The target is a type II toxin-antitoxin system RelE/ParE family toxin from Micrococcaceae.

Target sequence: MADQVKRQWRWYSPRNEGQPVAKRELLDLPKHGQGALIAAMKRYSTGSERSGEVKPIEDHLMELRTQVGNDPFRLIFFRDTPVHAIALHVFYKNQKKLPRQNKKIAKDRLKTWRQAHRDDVDTRD

Starting minibinder: MLSKEEVKKKLEKLVKDYVKSKSDDFGGFLKKIFNVIEKNAPEEDSSLLFDAIAFFFGEKAKQ

Structure prediction before any mutation:
């Protein structure tokens, strides 16, 4: 039986065309990371996230946290509305980048997303 | 102008074809799933994606 969806996911894109960059980042992960994050996204969308799976990191940013063996996979997002979650940045945490680089990427994308939704003509109306 | 049900059927066909092919290219399969949803039902992205992946695991278990 399908659980009731309480939130819909959207994927960050710097433009209104092409494949969203956050979705491409998911596709670049190893298969087990892709599966783990998709499962966590589904649990969040139905309000059934597991303990420790969702954590606030600062301001409006939140993080889906998954682990497969020794491989930590992360998705940084924010809630644009009570029913929309925007996936901003997906990554494998064991990269040799400084931890603050992933947070900066997500913060920059949040800023870009908000500007696009304030400055763009609303084509849906 | 595909309905949600028509998109779901297209996704189920993609799943069945992938399982039947016995391919190891999960990333390519997932990209095809995303492309169908994005083209036809972008506002239903998460619902259709999760249902398709659940269907995939069900079909895989039948092998």
């Amino acid at each position: 039986m399908a659980d009731q969806v309480k939130r819909q996911w959207r994927w960050y894109s710097p433009r209104n065309e092409g494949q969203p960059v956050a979705k491409r980042e998911l596709l670049d992960l190893p298969k087990h990371g892709q599966g783990a994050l998709i499962a966590a996204m589904k649990r969040y969308s139905t309000g059934s996230e597991r303990s420790g799976e969702v954590k606030p990191i600062e301001d409006h940013l939140m993080e889906l946290r998954t682990q497969v063996g020794n491989d930590p996979f992360r998705l940084i997002f924010f809630r644009d509305t009570p029913v929309h979650a925007i996936a901003l940045h997906v990554f494998y945490k064991n990269q040799k980048k400084l931890p603050r680089q992933n947070k900066k990427i997500a913060k920059d994308r949040l800023k870009t997303w908000r500007q696009a939704h304030r400055d763009d003509v609303d084509t849906r109306d | 102008m595909l309905s949600k049900e028509e998109v779901k059927k297209k996704l189920e066909k993609l799943v069945k074809d992938y399982v039947k092919s016995k391919s190891d290219d999960f990333g390519g399969f997932l990209k095809k799933i995303f492309n169908v949803i994005e083209k036809n039902a972008p506002e239903e992205d998460s619902s259709l994606l999760f249902d398709a992946i659940a269907f995939f695991f069900g079909e895989k278990a039948k092998q």

All structures and binding outcomes here are predictions from computed models of the interface, not measurements.

## Variant 1

What happens when L30F/E38A/E43R changes the binder's second helix and the following loop?

Prediction: Modelled affinity decreases. The mutations enlarge a hydrophobic side chain and remove negative charge, but neither this variant nor the starting design docks reliably, so contacts cannot explain the loss.

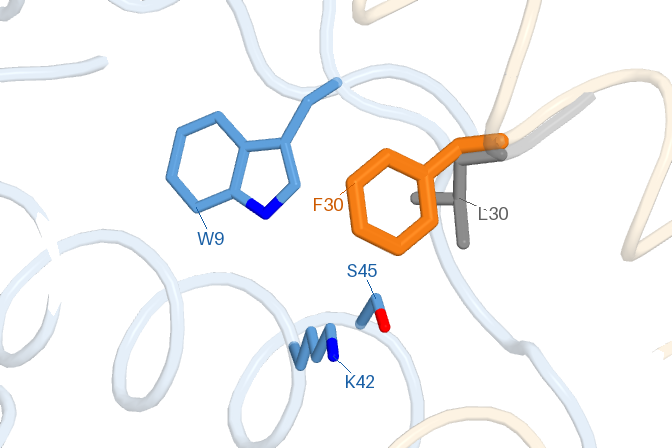
L30F near target Trp9, Lys42 and Ser45, with the old binder laid onto the new pose; in close-ups, old side chains are gray, new ones orange and target residues blue. Each close-up shows one of several predicted models, with close polar atoms joined by dashes; the text goes by what most predictions agree on, which may be fewer bonds.

## Variant 2

Does it matter if E44D shortens an acidic side chain in that loop?

Prediction: The mutation is predicted to be tolerated, with essentially no change. The charge is preserved and the binder's placement remains uncertain. The starting design stays.

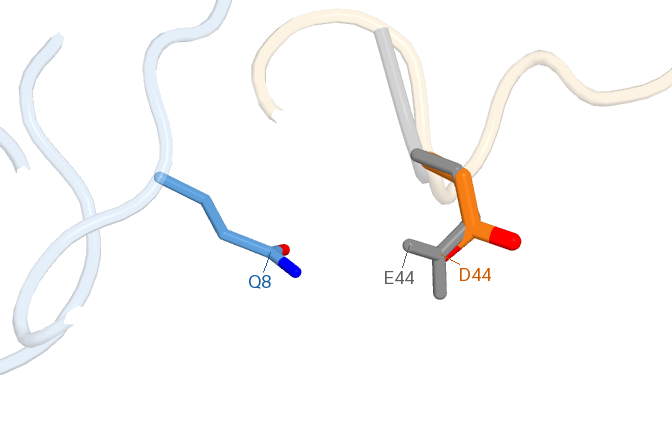
E44D with target Gln8.

## Variant 3

What about D45T, one position along?

Prediction: Replacing this loop's aspartate with neutral, branched threonine is predicted to be damaging. There is no trustworthy pose from which to read a cause.

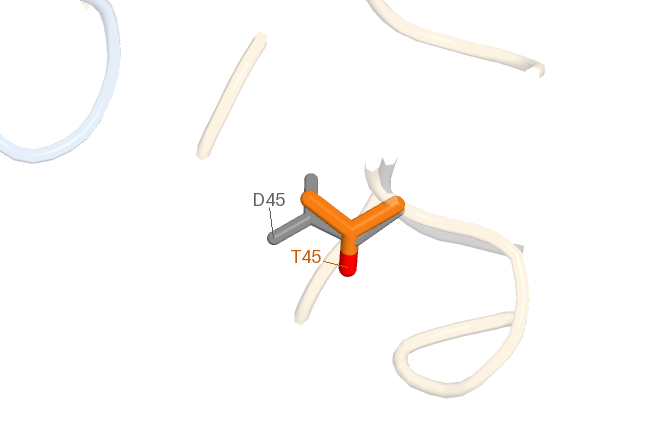
D45T, with the old binder laid onto the new pose and no target residue close enough to draw.

## Variant 4

How does the second helix respond to G27L?

Prediction: Computed affinity decreases. Leucine adds hydrophobic bulk where glycine had no side chain, but the docking is too uncertain to show whether crowding is responsible.

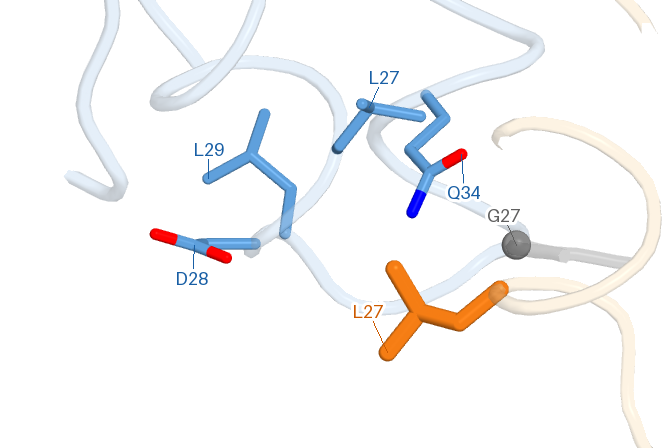
G27L with target Leu27, Asp28, Leu29 and Gln34.

## Variant 5

What follows from K31E/E43Q/S46A, spanning the second helix, the loop and the third helix?

Prediction: The combination is predicted to be damaging. It reverses one charge, neutralizes another and removes a hydroxyl, again without a reliable pose to interpret. The starting design remains the best so far.

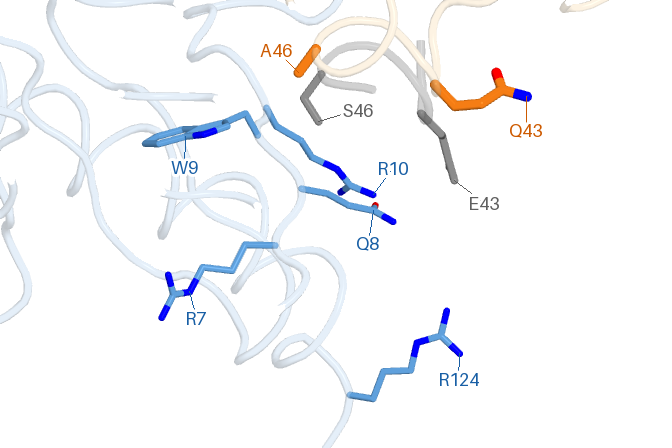
S46A and E43Q with target Arg7, Gln8, Trp9, Arg10 and Arg124.

## Variant 6

Suppose K16E/E44D/A54D alters the first helix, the loop and the third helix. How does the binder fare?

Prediction: Modelled affinity increases, and the binder now has a credible pose. Its Asp54 lies against target Lys42 and forms a salt bridge, which alanine cannot do. Binder Glu16 and Asp44 make no consistent target contact. The new charge pair is a plausible cause, although the mutations arrive together. All three are carried forward.

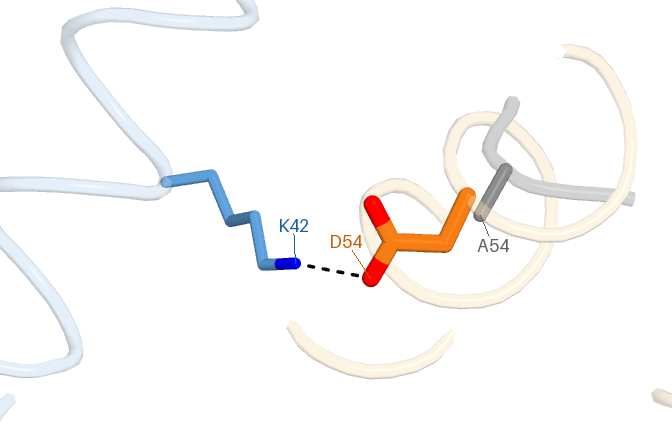
A54D with target Lys42.

## Variant 7

On this new background, what does K31D/D44E/S46D do?

Prediction: Computed affinity decreases sharply, and the docking becomes unreliable. In the best design so far, binder Ser46 rests against target Trp9 and hydrogen-bonds to its backbone and to Gln8. A charged aspartate may fit poorly so close to this strand. Binder Lys31 only grazes target Leu27 and Asp44 has no lasting contact, but their replacements could also contribute.

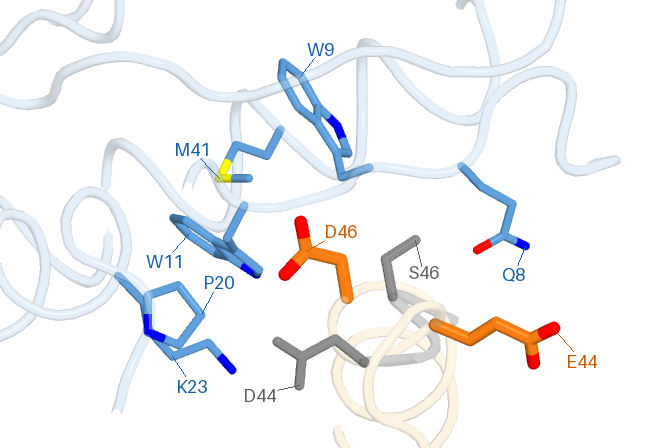
S46D and D44E with target Gln8, Trp9, Trp11 and Lys23, the variant laid onto the earlier design's pose.

## Variant 8

What does S47D do near the start of the third helix?

Prediction: This mutation is predicted to be advantageous and is kept. Binder Ser47 only brushes target Gln8, whereas Asp47 hydrogen-bonds to it and forms a salt bridge with target Lys6. The carboxylate appears well placed to accept a hydrogen bond while pairing with a positive charge.

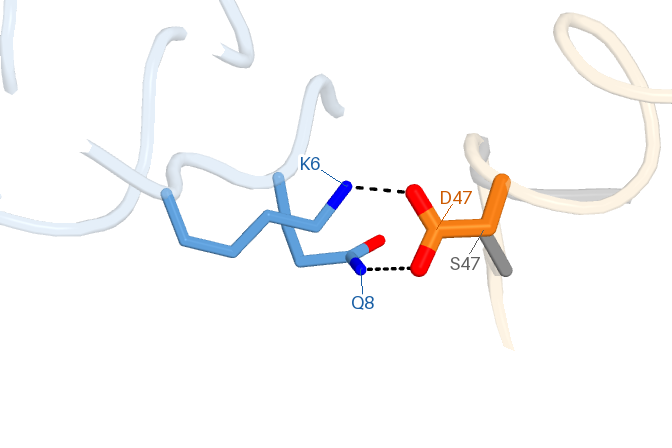
S47D with target Lys6 and Gln8.

## Variant 9

Where does K22G/G27S/F56Y lead, with changes in the first loop and the second and third helices?

Prediction: Modelled affinity increases greatly. Binder Gly27 only skims target Leu27, Lys31 and Gln34, while Ser27 hydrogen-bonds to Gln34 and to the backbone of Leu27. Binder Tyr56 gains a faint contact with target Lys31, and position 22 stays off the interface.

A small polar side chain seems to suit position 27, where leucine was unfavorable on the starting background. Serine's own share is not isolated, and all three mutations are kept.

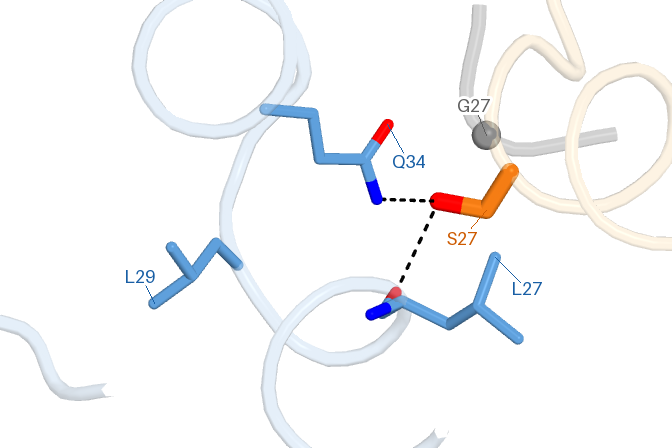
G27S with target Leu27, Leu29 and Gln34.

## Variant 10

Does L30I, a swap between isomers in the second helix, make a difference?

Prediction: Computed affinity increases, making this the best design so far. Binder Leu30 sits against target Leu27, Gln34 and Ile38, while Ile30 retains only Leu27. The contacts do not explain the gain, though isoleucine's different branching may let the surfaces settle together more comfortably.

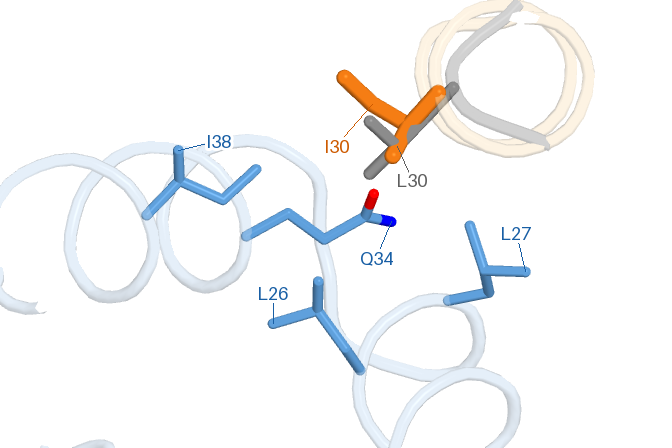
L30I with target Leu26, Leu27, Gln34 and Ile38.

## Variant 11

How about D24G/F26E/D54S, in the first loop and the second and third helices?

Prediction: The set is predicted to be severely damaging, and no dependable pose remains. Binder Phe26 had lain against target Lys31 and Gln34, and glutamate lacks its broad nonpolar face. Serine cannot preserve the salt bridge from binder Asp54 to target Lys42. Either loss could matter, while binder Asp24 had no regular target contact.

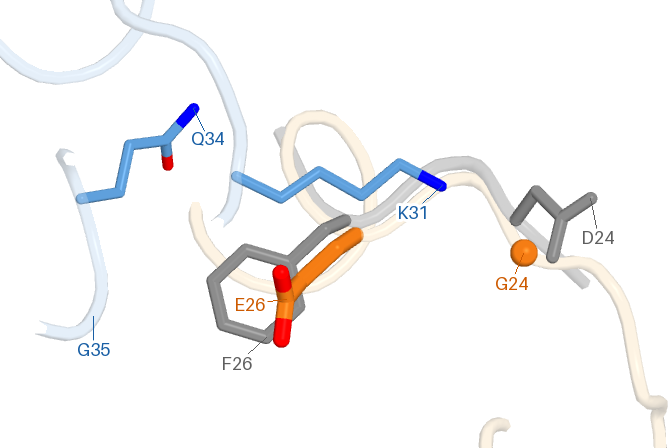
F26E and D24G with target Lys31, Gln34 and Gly35, the variant laid onto the earlier design's pose.

## Variant 12

What happens when F50G removes a side chain from the third helix?

Prediction: Modelled affinity decreases steeply. Binder Phe50 nestles among target Trp9, Ile38, Met41 and Lys42. Gly50 holds none of these contacts, and the binder adopts a different pose. The ring probably anchors the helix in a largely hydrophobic patch, and glycine may also loosen the helix itself.

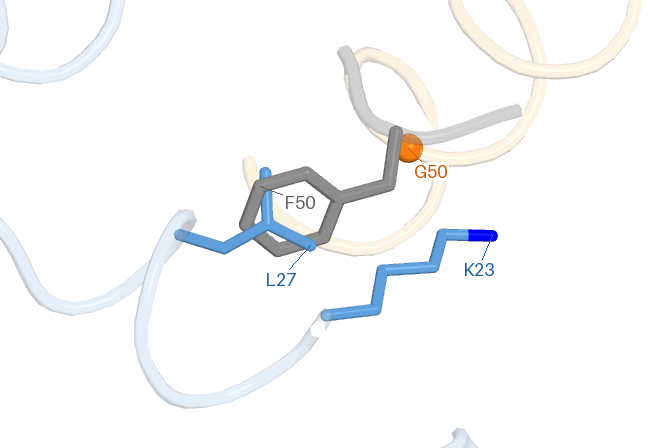
F50G with target Lys23 and Leu27, the old binder laid onto the new pose.

## Variant 13

What is the effect of K31I/F34Y/S46T, across the second and third helices?

Prediction: Computed affinity decreases greatly, and the placement becomes uncertain. In the best design so far, binder Phe34 fits against target Trp11, Lys23, Leu26 and Leu27, where tyrosine would add a hydroxyl to mostly nonpolar surroundings. Threonine adds a methyl where binder Ser46 hydrogen-bonds to target Gln8 and Trp9, and isoleucine reshapes binder Lys31's contact with target Leu27. Even modest additions may disturb a close fit, though none is tested alone.

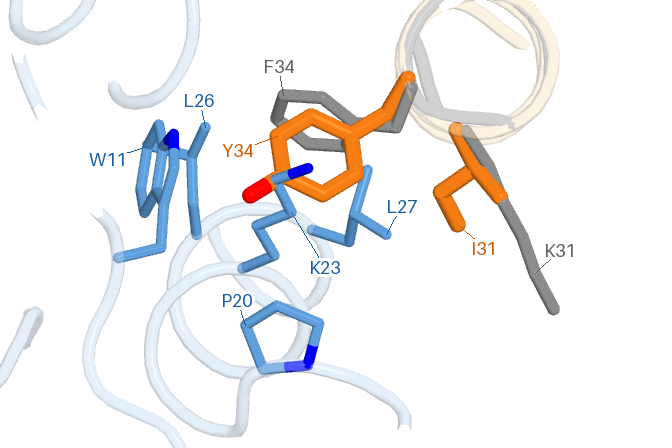
F34Y and K31I with target Trp11, Lys23, Leu26 and Leu27, the variant laid onto the earlier design's pose.

## Variant 14

How does F26I, an aliphatic replacement in the second helix, compare?

Prediction: It is predicted to be strongly damaging. Binder Ile26 still meets target Lys31 but loses phenylalanine's contact with Gln34. Next door, binder Ser27 loses its hydrogen bond to the backbone of target Leu27. Hydrophobicity alone seems insufficient, and the flat ring may also help position its neighbor.

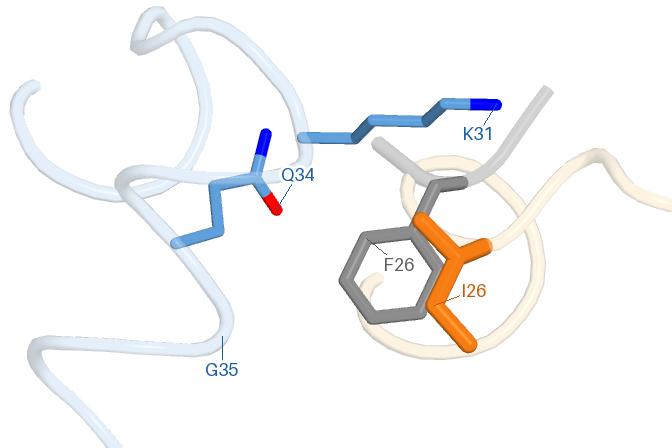
F26I with target Lys31, Gln34 and Gly35.

## Variant 15

What changes when D54Q puts an amide in the third helix?

Prediction: Modelled affinity decreases sharply. Binder Gln54 still reaches target Lys42, but a hydrogen bond replaces the salt bridge. This single mutation suggests that the negative charge matters, although glutamine's extra length may contribute. It also supports a role for Asp54 in variant 6.

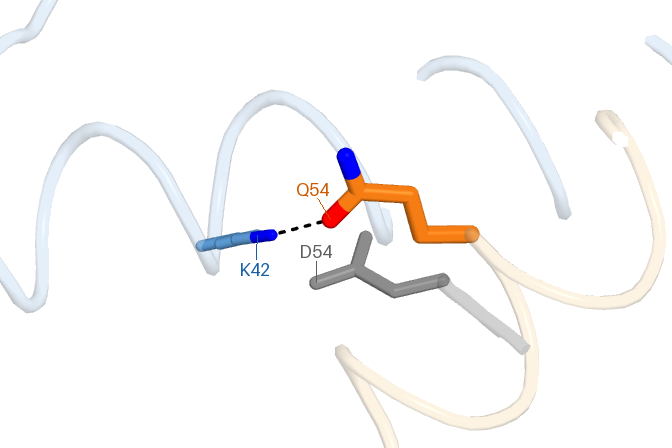
D54Q with target Lys42.

## Variant 16

What comes of F34L/N35I/F50Y in the second and third helices?

Prediction: Together they are predicted to be highly damaging, leaving no credible docking. Leucine offers less surface than binder Phe34 to the patch around target Trp11 and Leu26. Tyrosine adds a hydroxyl where binder Phe50 meets target Trp9, Ile38 and Met41. Binder Asn35 had only a slight contact with target Gln19, so the aromatic sites are the likelier, though unproven, causes.

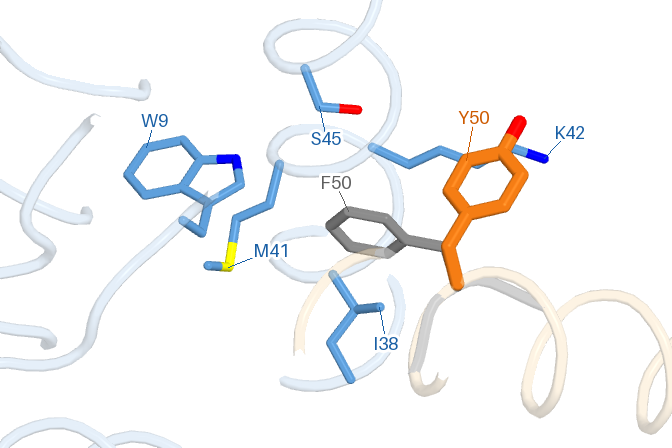
F50Y with target Trp9, Ile38, Met41, Lys42 and Ser45, the variant laid onto the earlier design's pose.

## Variant 17

How does the binder respond to K10E/S46Y/D54A in its first and third helices?

Prediction: Computed affinity decreases greatly, and the pose is no longer reliable. Tyrosine is probably too large for binder Ser46's place beside target Gln8 and Trp9, and alanine at 54 gives up the salt bridge to target Lys42. Binder Lys10 had no persistent target contact. The individual effects cannot be separated.

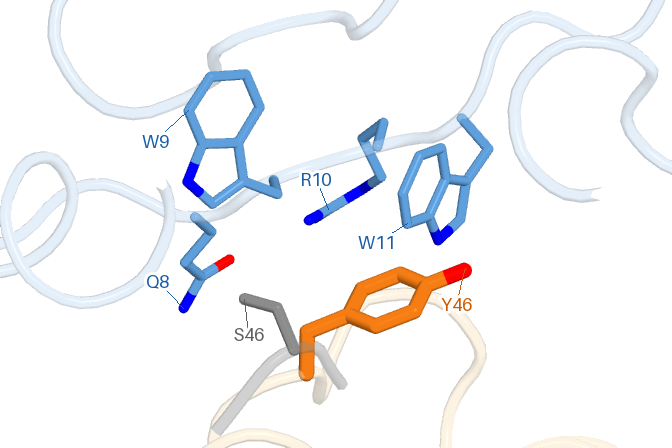
S46Y with target Gln8, Trp9, Arg10 and Trp11.

## Variant 18

And what of F26L/S46Q/D54Q in the second and third helices?

Prediction: This variant is predicted to be severely damaging and has no convincing placement. D54Q, which removes the charge facing target Lys42, was already very unfavorable alone. Losing the ring against target Lys31 and Gln34 and lengthening the side chain beside target Gln8 and Trp9 may add to the cost.

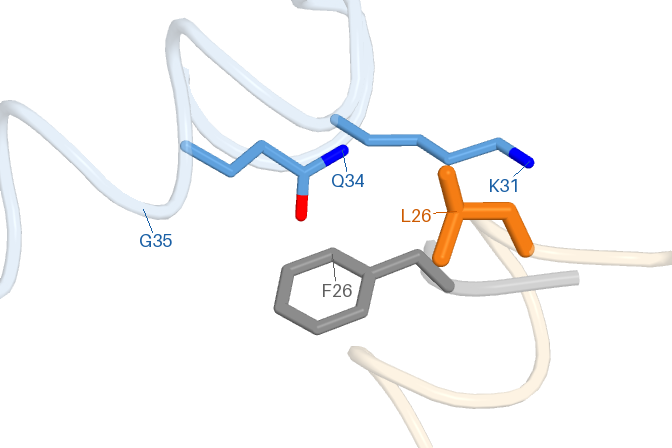
F26L with target Lys31, Gln34 and Gly35, the variant laid onto the earlier design's pose.

## What the predictions favor

The best design overall is variant 10, carrying K16E/K22G/G27S/L30I/E44D/S47D/A54D/F56Y. It has a confidently modelled interface and far higher predicted affinity than the start.

Final sequence: MLSKEEVKKKLEKLVEDYVKSGSDDFSGFIKKIFNVIEKNAPEDDSDLLFDAIDFYFGEKAKQ

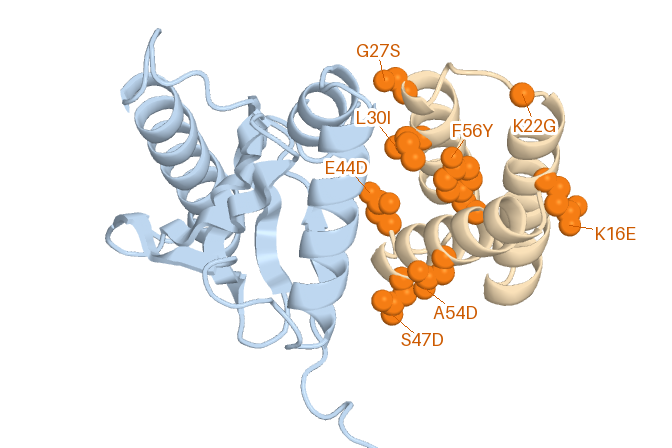
The final complex, with the target pale blue, the binder pale orange and side chains that differ from the start as orange spheres.

The predictions favor phenylalanine at binder positions 26, 34 and 50. Phe26 covers target Lys31 and Gln34, Phe34 meets the patch around Trp11, Leu26 and Leu27, and Phe50 sits among Trp9, Ile38 and Met41. Single mutations support Phe26 and Phe50, while the evidence for Phe34 comes from combinations. Binder Ile30, preferred over leucine, and Leu49 add nonpolar contact with target Leu27 and Ile38, respectively.

Small polar side chains are favored where the binder approaches the target's backbone: Ser27 at target Leu27 and Gln34, and Ser46 at target Gln8 and Trp9.

Acidic residues are favored opposite the target's positive charges, most clearly binder Asp47 at Lys6 and Asp54 at Lys42. In the final model, binder Glu38 and Asp44 also pair with target Lys23, Glu43 pairs with target Arg10, and Asp45 hydrogen-bonds to target Gln8, though their separate worth is less certain.

The predictions argue against neutralizing binder Asp54 or removing the rings at 26 and 50. More tentatively, they discourage replacing Phe34, adding a hydroxyl to Phe50, or putting bulkier side chains at 27 and 46.